Substitutions in a minibinder against a helix-hairpin-helix protein

The target is a helix-hairpin-helix DNA-binding motif class 1 domain-containing protein from Acidobacteriota, and the sequence used may be one domain of it.

Target sequence: MKPVNINTATSEELQQVPGIGPATARKILQMRKSYGAFKSVDDLLAIRGLGQKRLDKMRKYLTVGKAVAPKTVQPSPNPASSPQKPQDKP

Starting minibinder, 89 residues: SEAERLFKEVEAFFKKIFKENGETEALKKTKRMFIELRYSPLKDKLRIIERTKRYLKKNEDKLTDKMLFFFFNSLNTFARIFEEEIANQ

Computed backbone of the complex, before any changes:
Amino acid sequence: MKPVNINTATSEELQQVPGIGPATARKILQMRKSYGAFKSVDDLLAIRGLGQKRLDKMRKYLTVGKAVAPKTVQPSPNPASSPQKPQDKP
Amino acid sequence: SEAERLFKEVEAFFKKIFKENGETEALKKTKRMFIELRYSPLKDKLRIIERTKRYLKKNEDKLTDKMLFFFFNSLNTFARIFEEEIANQ
Repeated sequence: MKPVNINTATSEELQQVPGIGPATARKILQMRKSYGAFKSVDDLLAIRGLGQKRLDKMRKYLTVGKAVAPKTVQPSPNPASSPQKPQDKP
Repeated sequence: SEAERLFKEVEAFFKKIFKENGETEALKKTKRMFIELRYSPLKDKLRIIERTKRYLKKNEDKLTDKMLFFFFNSLNTFARIFEEEIANQ
């Protein structure tokens, strides 16, 4: 089963994850739109009602896409904003 | 350092939300937990992060979505930074 990227997935794709229903998917999309991309699956703890136990059960179905590339304008590997956003660490 | 820049962002965020939302008890306690995190020894920092996350989750009804996003994002980033520092010892 392939992981669902919480930064790019549609509501329908999110709802394929066991433990994510329509209300949770809506909140994921709202937060992503309002506050920016998630940097870690653990950032989903910001969603009301989604506690550590539920997150741990769904974690294997989720990803943040690691090297989150912007859409088309290739910022040349992102030293532009904060040099290591995608990354696993300098 | 990356940690110090993030602590400055957290401080600025508290100044902004105190102006916009007032100094509720939950926000004052959260700020104290971030101050404790900033000035505690490295060996204690991960424990303080986890305690702060538990407090935020328990009190999420007293916080806005913007606050929850910012606080969890910041704490998870701090955890990564300090885990790396501990591993380099």

The site on the target comprises helical residues M31, Y35, D42, D43, L45 and A46, and the loops from G36 to K39 and from I47 to G51. The binder meets it with K57 in helix 3, E60 and L63 in the following loop, and one face of helix 4, from D65 to N76.

All structures and binding effects here are computational predictions, with no experimental measurement behind them. Each trial modifies the baseline, the best design so far, and is compared with it.

Trial 1 makes L68A/E84I, and computed binding goes down sharply. Binder L68 in helix 4 rests against target A46 and R48, while E84, farther along that helix, has no steady contact. The variant has no reliable binding pose. Shrinking the leucine probably leaves a gap, though the two substitutions are not separated.

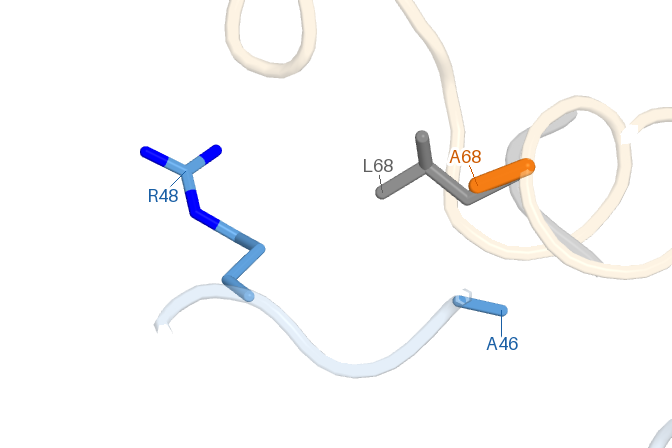
L68A beside target A46 and R48, with the old side chain gray, the new one orange and target residues blue, as in all the close-ups. The close-ups each come from a single predicted structure, whose polar contacts are dashed; the discussion ignores those that don't recur across predictions.

In trial 2, D65Q ranks far worse. The aspartate in binder helix 4 lies against target M31 and Y35 and forms a salt bridge with R48. Glutamine is longer and neutral, and the variant cannot be placed confidently, suggesting that the charge, the short reach or both matter here.

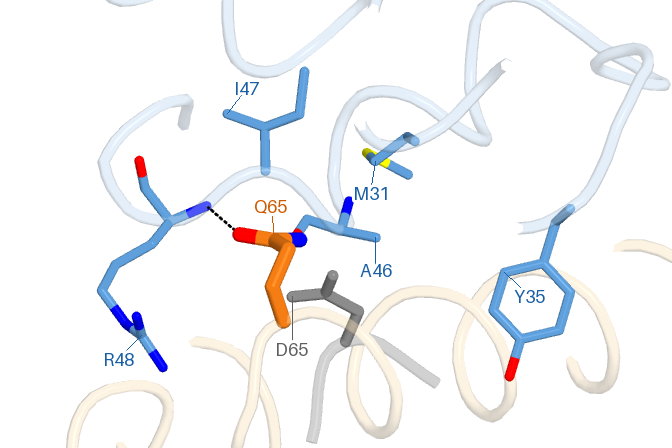
D65Q with target M31, Y35, A46, I47 and R48.

Trial 3, N76D, is predicted to bind much worse, with no dependable pose. Binder N76 in helix 4 sits against target D42 and hydrogen-bonds to its backbone and to D43. Aspartate keeps the shape but loses the amide donor and brings a negative charge to two acids, a likely source of repulsion.

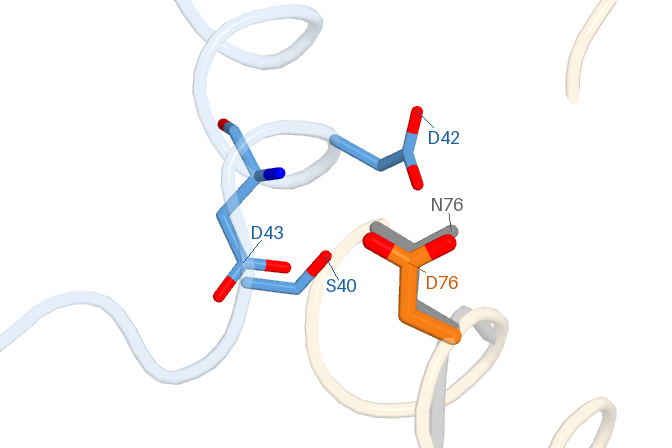
N76D, overlaid on the baseline pose, with target S40, D42 and D43.

With E60A in trial 4, computed binding falls steeply and the pose becomes uncertain. Binder loop residue E60 lies along target R48, hydrogen-bonds to it through its own backbone, and also bonds to the backbone of G49. Alanine retains a backbone, so the glutamate side chain appears to be what secures this loop.

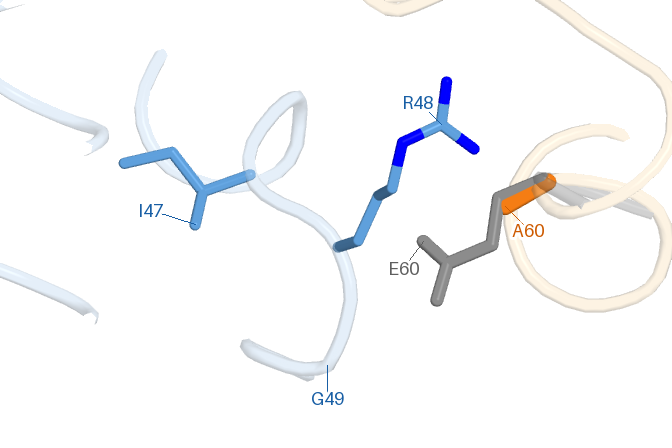
E60A, overlaid on the baseline pose, with target I47, R48 and G49.

Trial 5 pairs K66V/E84W and underperforms in silico. Binder K66 in helix 4 packs against target Y35 and makes a backbone hydrogen bond to it, whereas valine only grazes the ring. Position 84 still has no steady contact. The pose shifts, and binder D65 loses its packing on target M31 and Y35. A short, branched side chain may cover the tyrosine poorly, but E84W could share the blame.

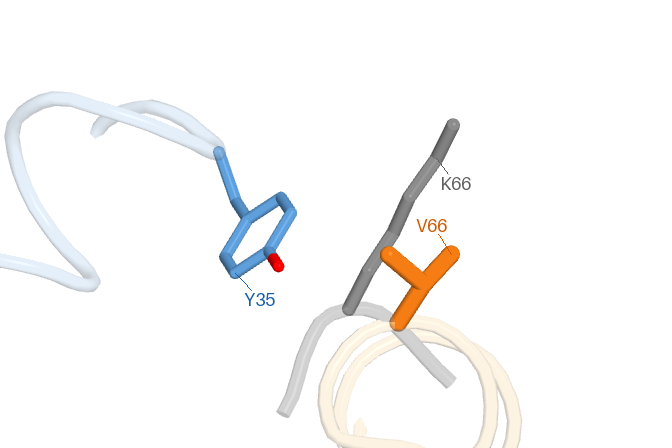
K66V beside target Y35.

Trial 6 tries L68I, which ranks much worse and yields no trustworthy pose. Isoleucine matches leucine in size and hydrophobicity but branches closer to the backbone. The fit against target A46 and R48 therefore seems to depend on shape as well as oiliness.

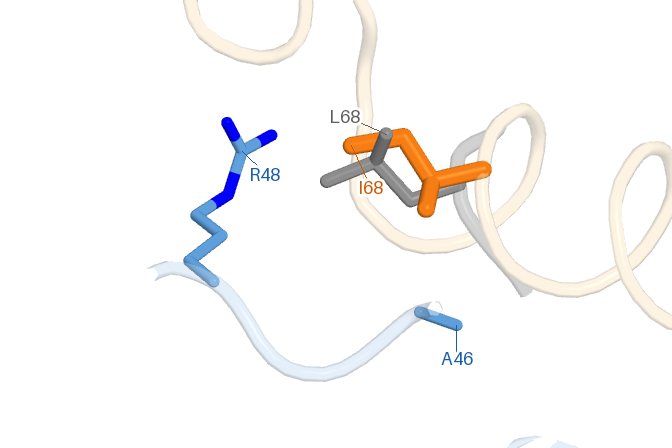
L68I beside target A46 and R48.

In trial 7, L68F/N76L underperforms by a wide margin in silico, and no pose is well defined. Phenylalanine may crowd target A46 and R48, and leucine cannot replace the asparagine's hydrogen bonds to target D42 and D43. Either could account for the drop.

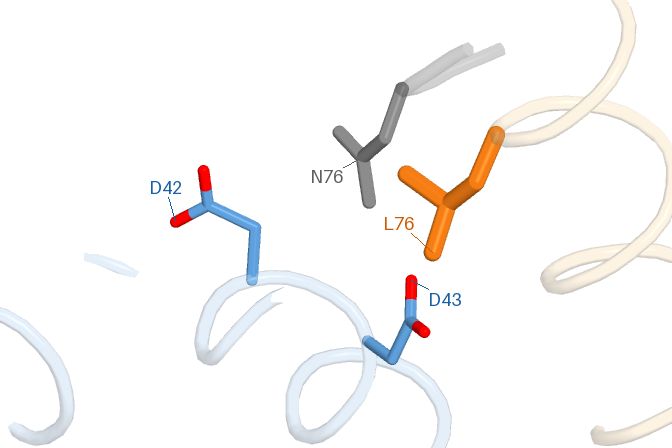
N76L beside target D42 and D43.

Trial 8, E60T/F69L, is predicted to bind far worse. Threonine shortens the binder side chain beside target R48 and removes its charge. Leucine replaces the helix 4 ring that nestles among target M31, Y35 and F38. Both changes plausibly weaken the interface, but the variant has no reliable pose to show how.

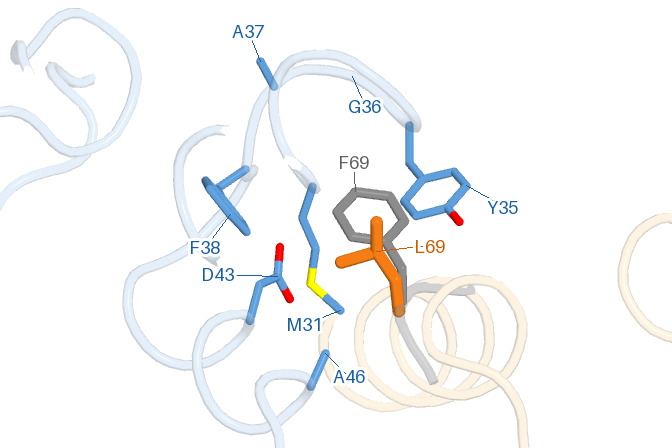
F69L, overlaid on the baseline pose, with target M31, Y35, G36, A37, F38, D43 and A46.

Trial 9 makes L63Q, and computed binding goes up sharply. This binder loop position hydrogen-bonds to target R48 through its backbone both before and after, so the contacts do not explain the gain. A polar side chain may suit the loop better than leucine. The L63Q design becomes the baseline.

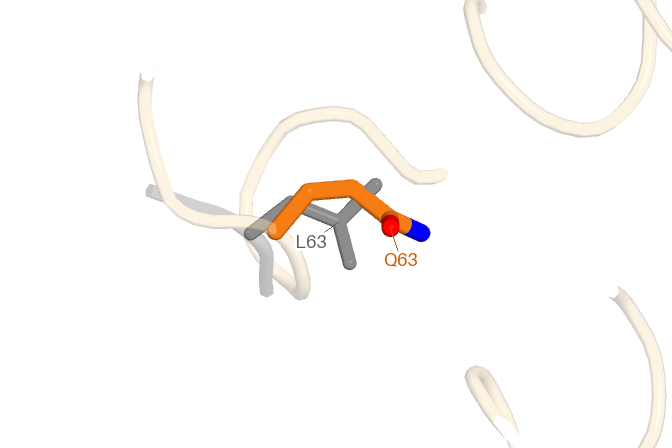
L63Q, with no target residue near enough to be drawn.

In trial 10, E9D ranks far worse. Neither residue at this position in binder helix 1 steadily touches the target. Elsewhere, binder D65 gains a salt bridge with target K27 and binder F69 gains packing on target G36, while binder N76 loses its bond to the target D42 backbone. The effect seems indirect, and its cause is unclear.

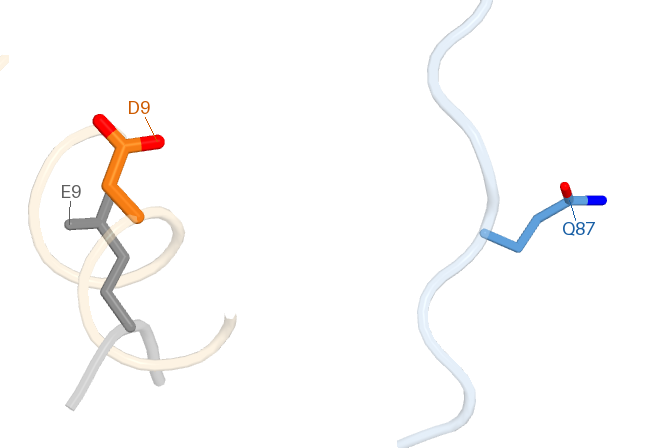
E9D with target Q87.

Trial 11 combines E9D/K66E and outperforms the baseline in silico. Binder D9 still has no steady contact, and E66 packs against target Y35, as lysine does in the baseline. The salt bridge from binder D65 to target K27 appears again, but it also accompanies the loss in trial 10. The two trials differ only by K66E, so that substitution helps when D9 is present, perhaps because an acid suits a site bearing target K27 and R48. K66E is not tested alone, and both substitutions enter the baseline.

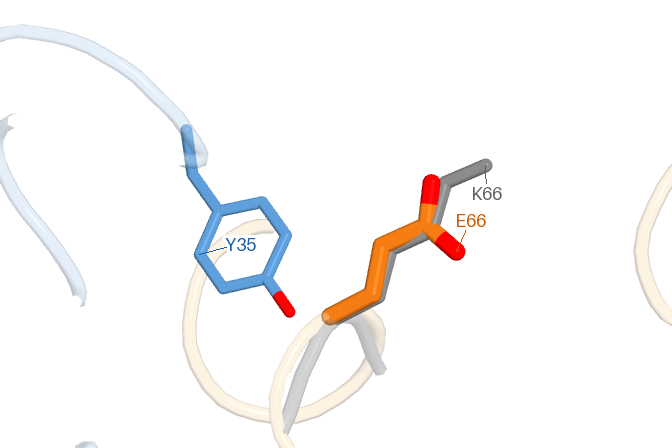
K66E beside target Y35.

With F72K in trial 12, computed binding drops heavily and the pose is no longer dependable. Binder F72 in helix 4 covers target L45 and A46. Lysine puts a flexible, charged chain on that nonpolar patch, which probably favors the broad hydrophobic ring.

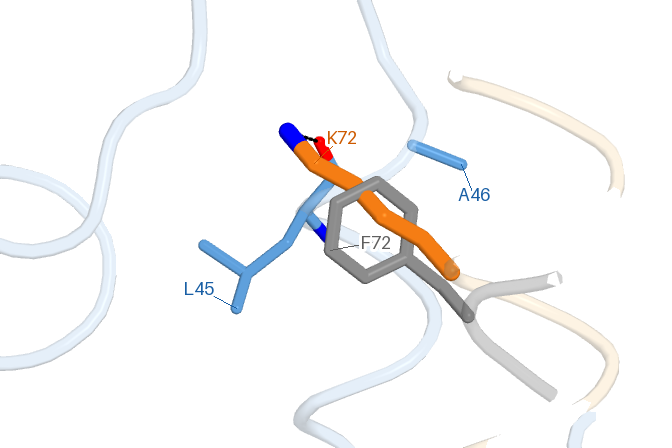
F72K beside target L45 and A46.

Trial 13, L68I/F69L, is predicted to bind much worse and cannot be placed with confidence. It alters the binder's packing against target A46 and R48 and against M31, Y35 and F38 at once. L68I alone already ranks far worse on the starting design, so this says little about F69L itself.

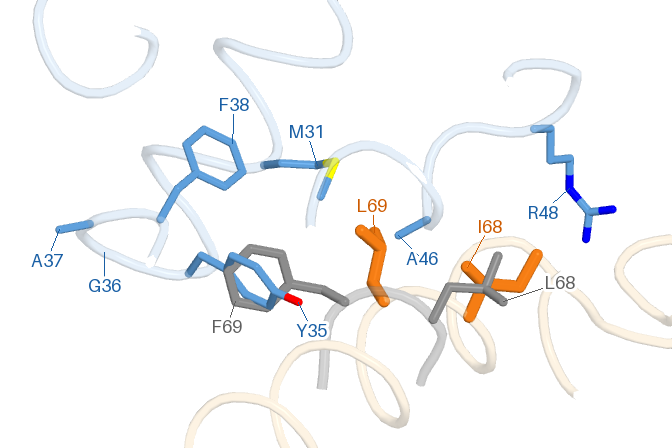
L68I/F69L with target M31, Y35, G36, A37, F38, A46 and R48.

In trial 14, E60D/E66P ranks far worse, again without a reliable pose. Aspartate keeps the charge but may not reach the target G49 backbone. Proline, replacing the glutamate against target Y35, lacks a backbone NH and may distort binder helix 4. Their separate effects are unknown.

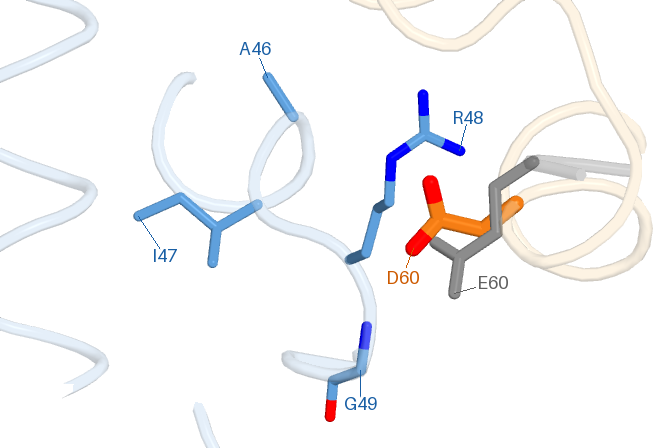
E60D, overlaid on the baseline pose, with target A46, I47, R48 and G49.

Trial 15 makes K53P, and computed binding goes down markedly. Position 53 in binder helix 3 has no steady contact before or after. Binder K57 gains packing on target L45, and binder N76 on target S40, but these additions do not explain a loss. Proline may disturb the helix.

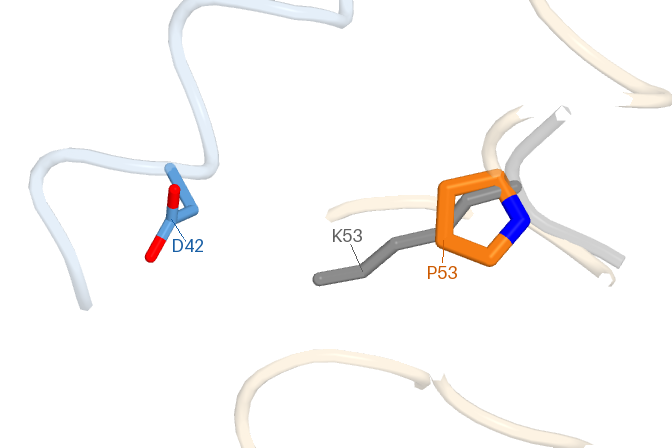
K53P with target D42.

Trial 16, K53R, underperforms badly in silico, and arginine makes no steady contact either. It preserves the charge and suits a helix, so helix disruption cannot be the whole account of this position. Lysine is preferred to both replacements for reasons the contacts do not reveal.

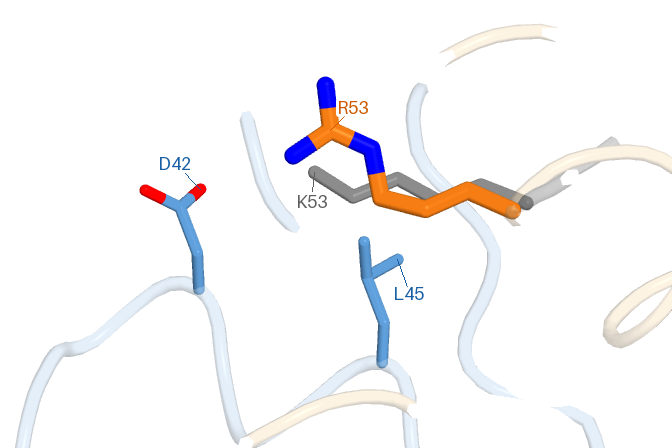
K53R with target D42 and L45.

In trial 17, N73Q is predicted to bind better. In the baseline, N73 in binder helix 4 packs against target K39 and hydrogen-bonds to D43. Glutamine keeps these contacts, adds packing on D43 and reaches the target A37 backbone with a hydrogen bond. The extra methylene apparently lets the same amide span more of the site. N73Q joins the baseline.

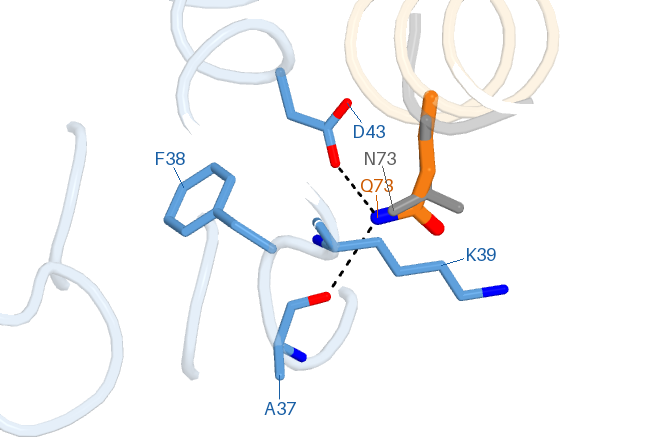
N73Q with target A37, F38, K39 and D43.

Trial 18, L68W/N76R, ranks much worse and has no well-defined pose. Tryptophan is far bulkier than the leucine against target A46 and R48. Arginine complements the charge of target D42 and D43 but may be too long to reproduce the asparagine's hydrogen bonds. The pair does not show which change is responsible.

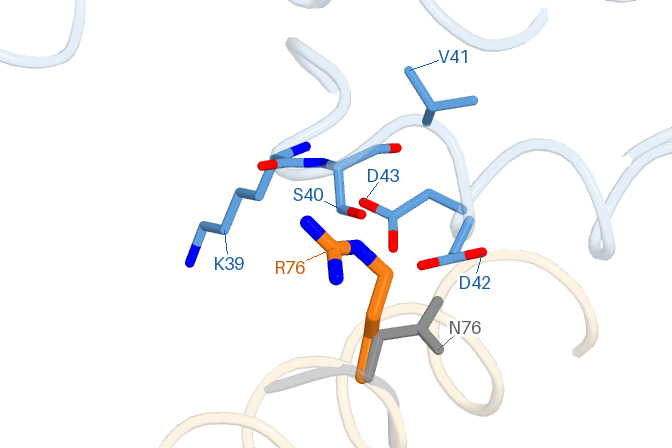
N76R, overlaid on the baseline pose, with target K39, S40, V41, D42 and D43.

The best design overall is that of trial 17, carrying E9D/L63Q/K66E/N73Q. It ranks far better than the start, and its predicted interface is confident.

Final sequence: SEAERLFKDVEAFFKKIFKENGETEALKKTKRMFIELRYSPLKDKLRIIERTKRYLKKNEDKQTDEMLFFFFQSLNTFARIFEEEIANQ

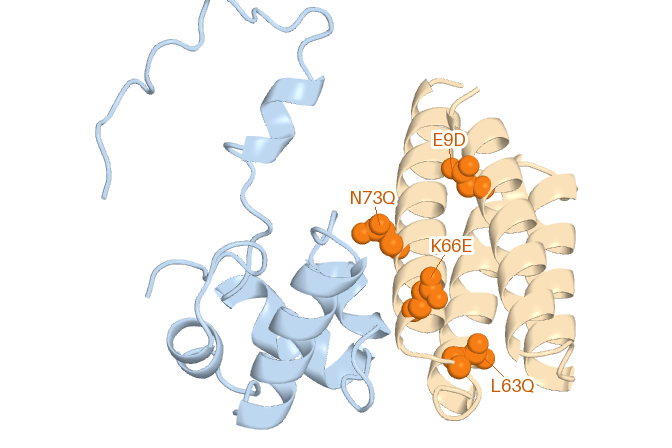
The final complex, with the target pale blue, the binder pale orange and side chains that differ from the start as orange spheres.

For this target, the predictions favor a closely fitted hydrophobic center on binder helix 4: leucine at 68 against target A46 and R48, and phenylalanine at 72 over target L45 and A46. Binder F69 fills the patch of target M31, Y35 and F38, although it is only ever changed alongside another residue.

Around that center, the predictions favor acids at binder 60 and 65 to engage target R48, and neutral amides, Q73 and N76, facing the region of target D42 and D43. Binder K57, never varied, hydrogen-bonds to the target backbone at L45, I47 and L50. Glutamine is preferred to leucine at binder 63, and glutamate at 66 beside target Y35 is favored together with D9.

The predictions argue against reshaping binder L68, truncating E60, neutralizing D65, or putting a charge at 72 or an acid at 76. Even conservative changes away from the direct contacts call for care, since K53R and E9D, each on its own, bring large losses in computed binding.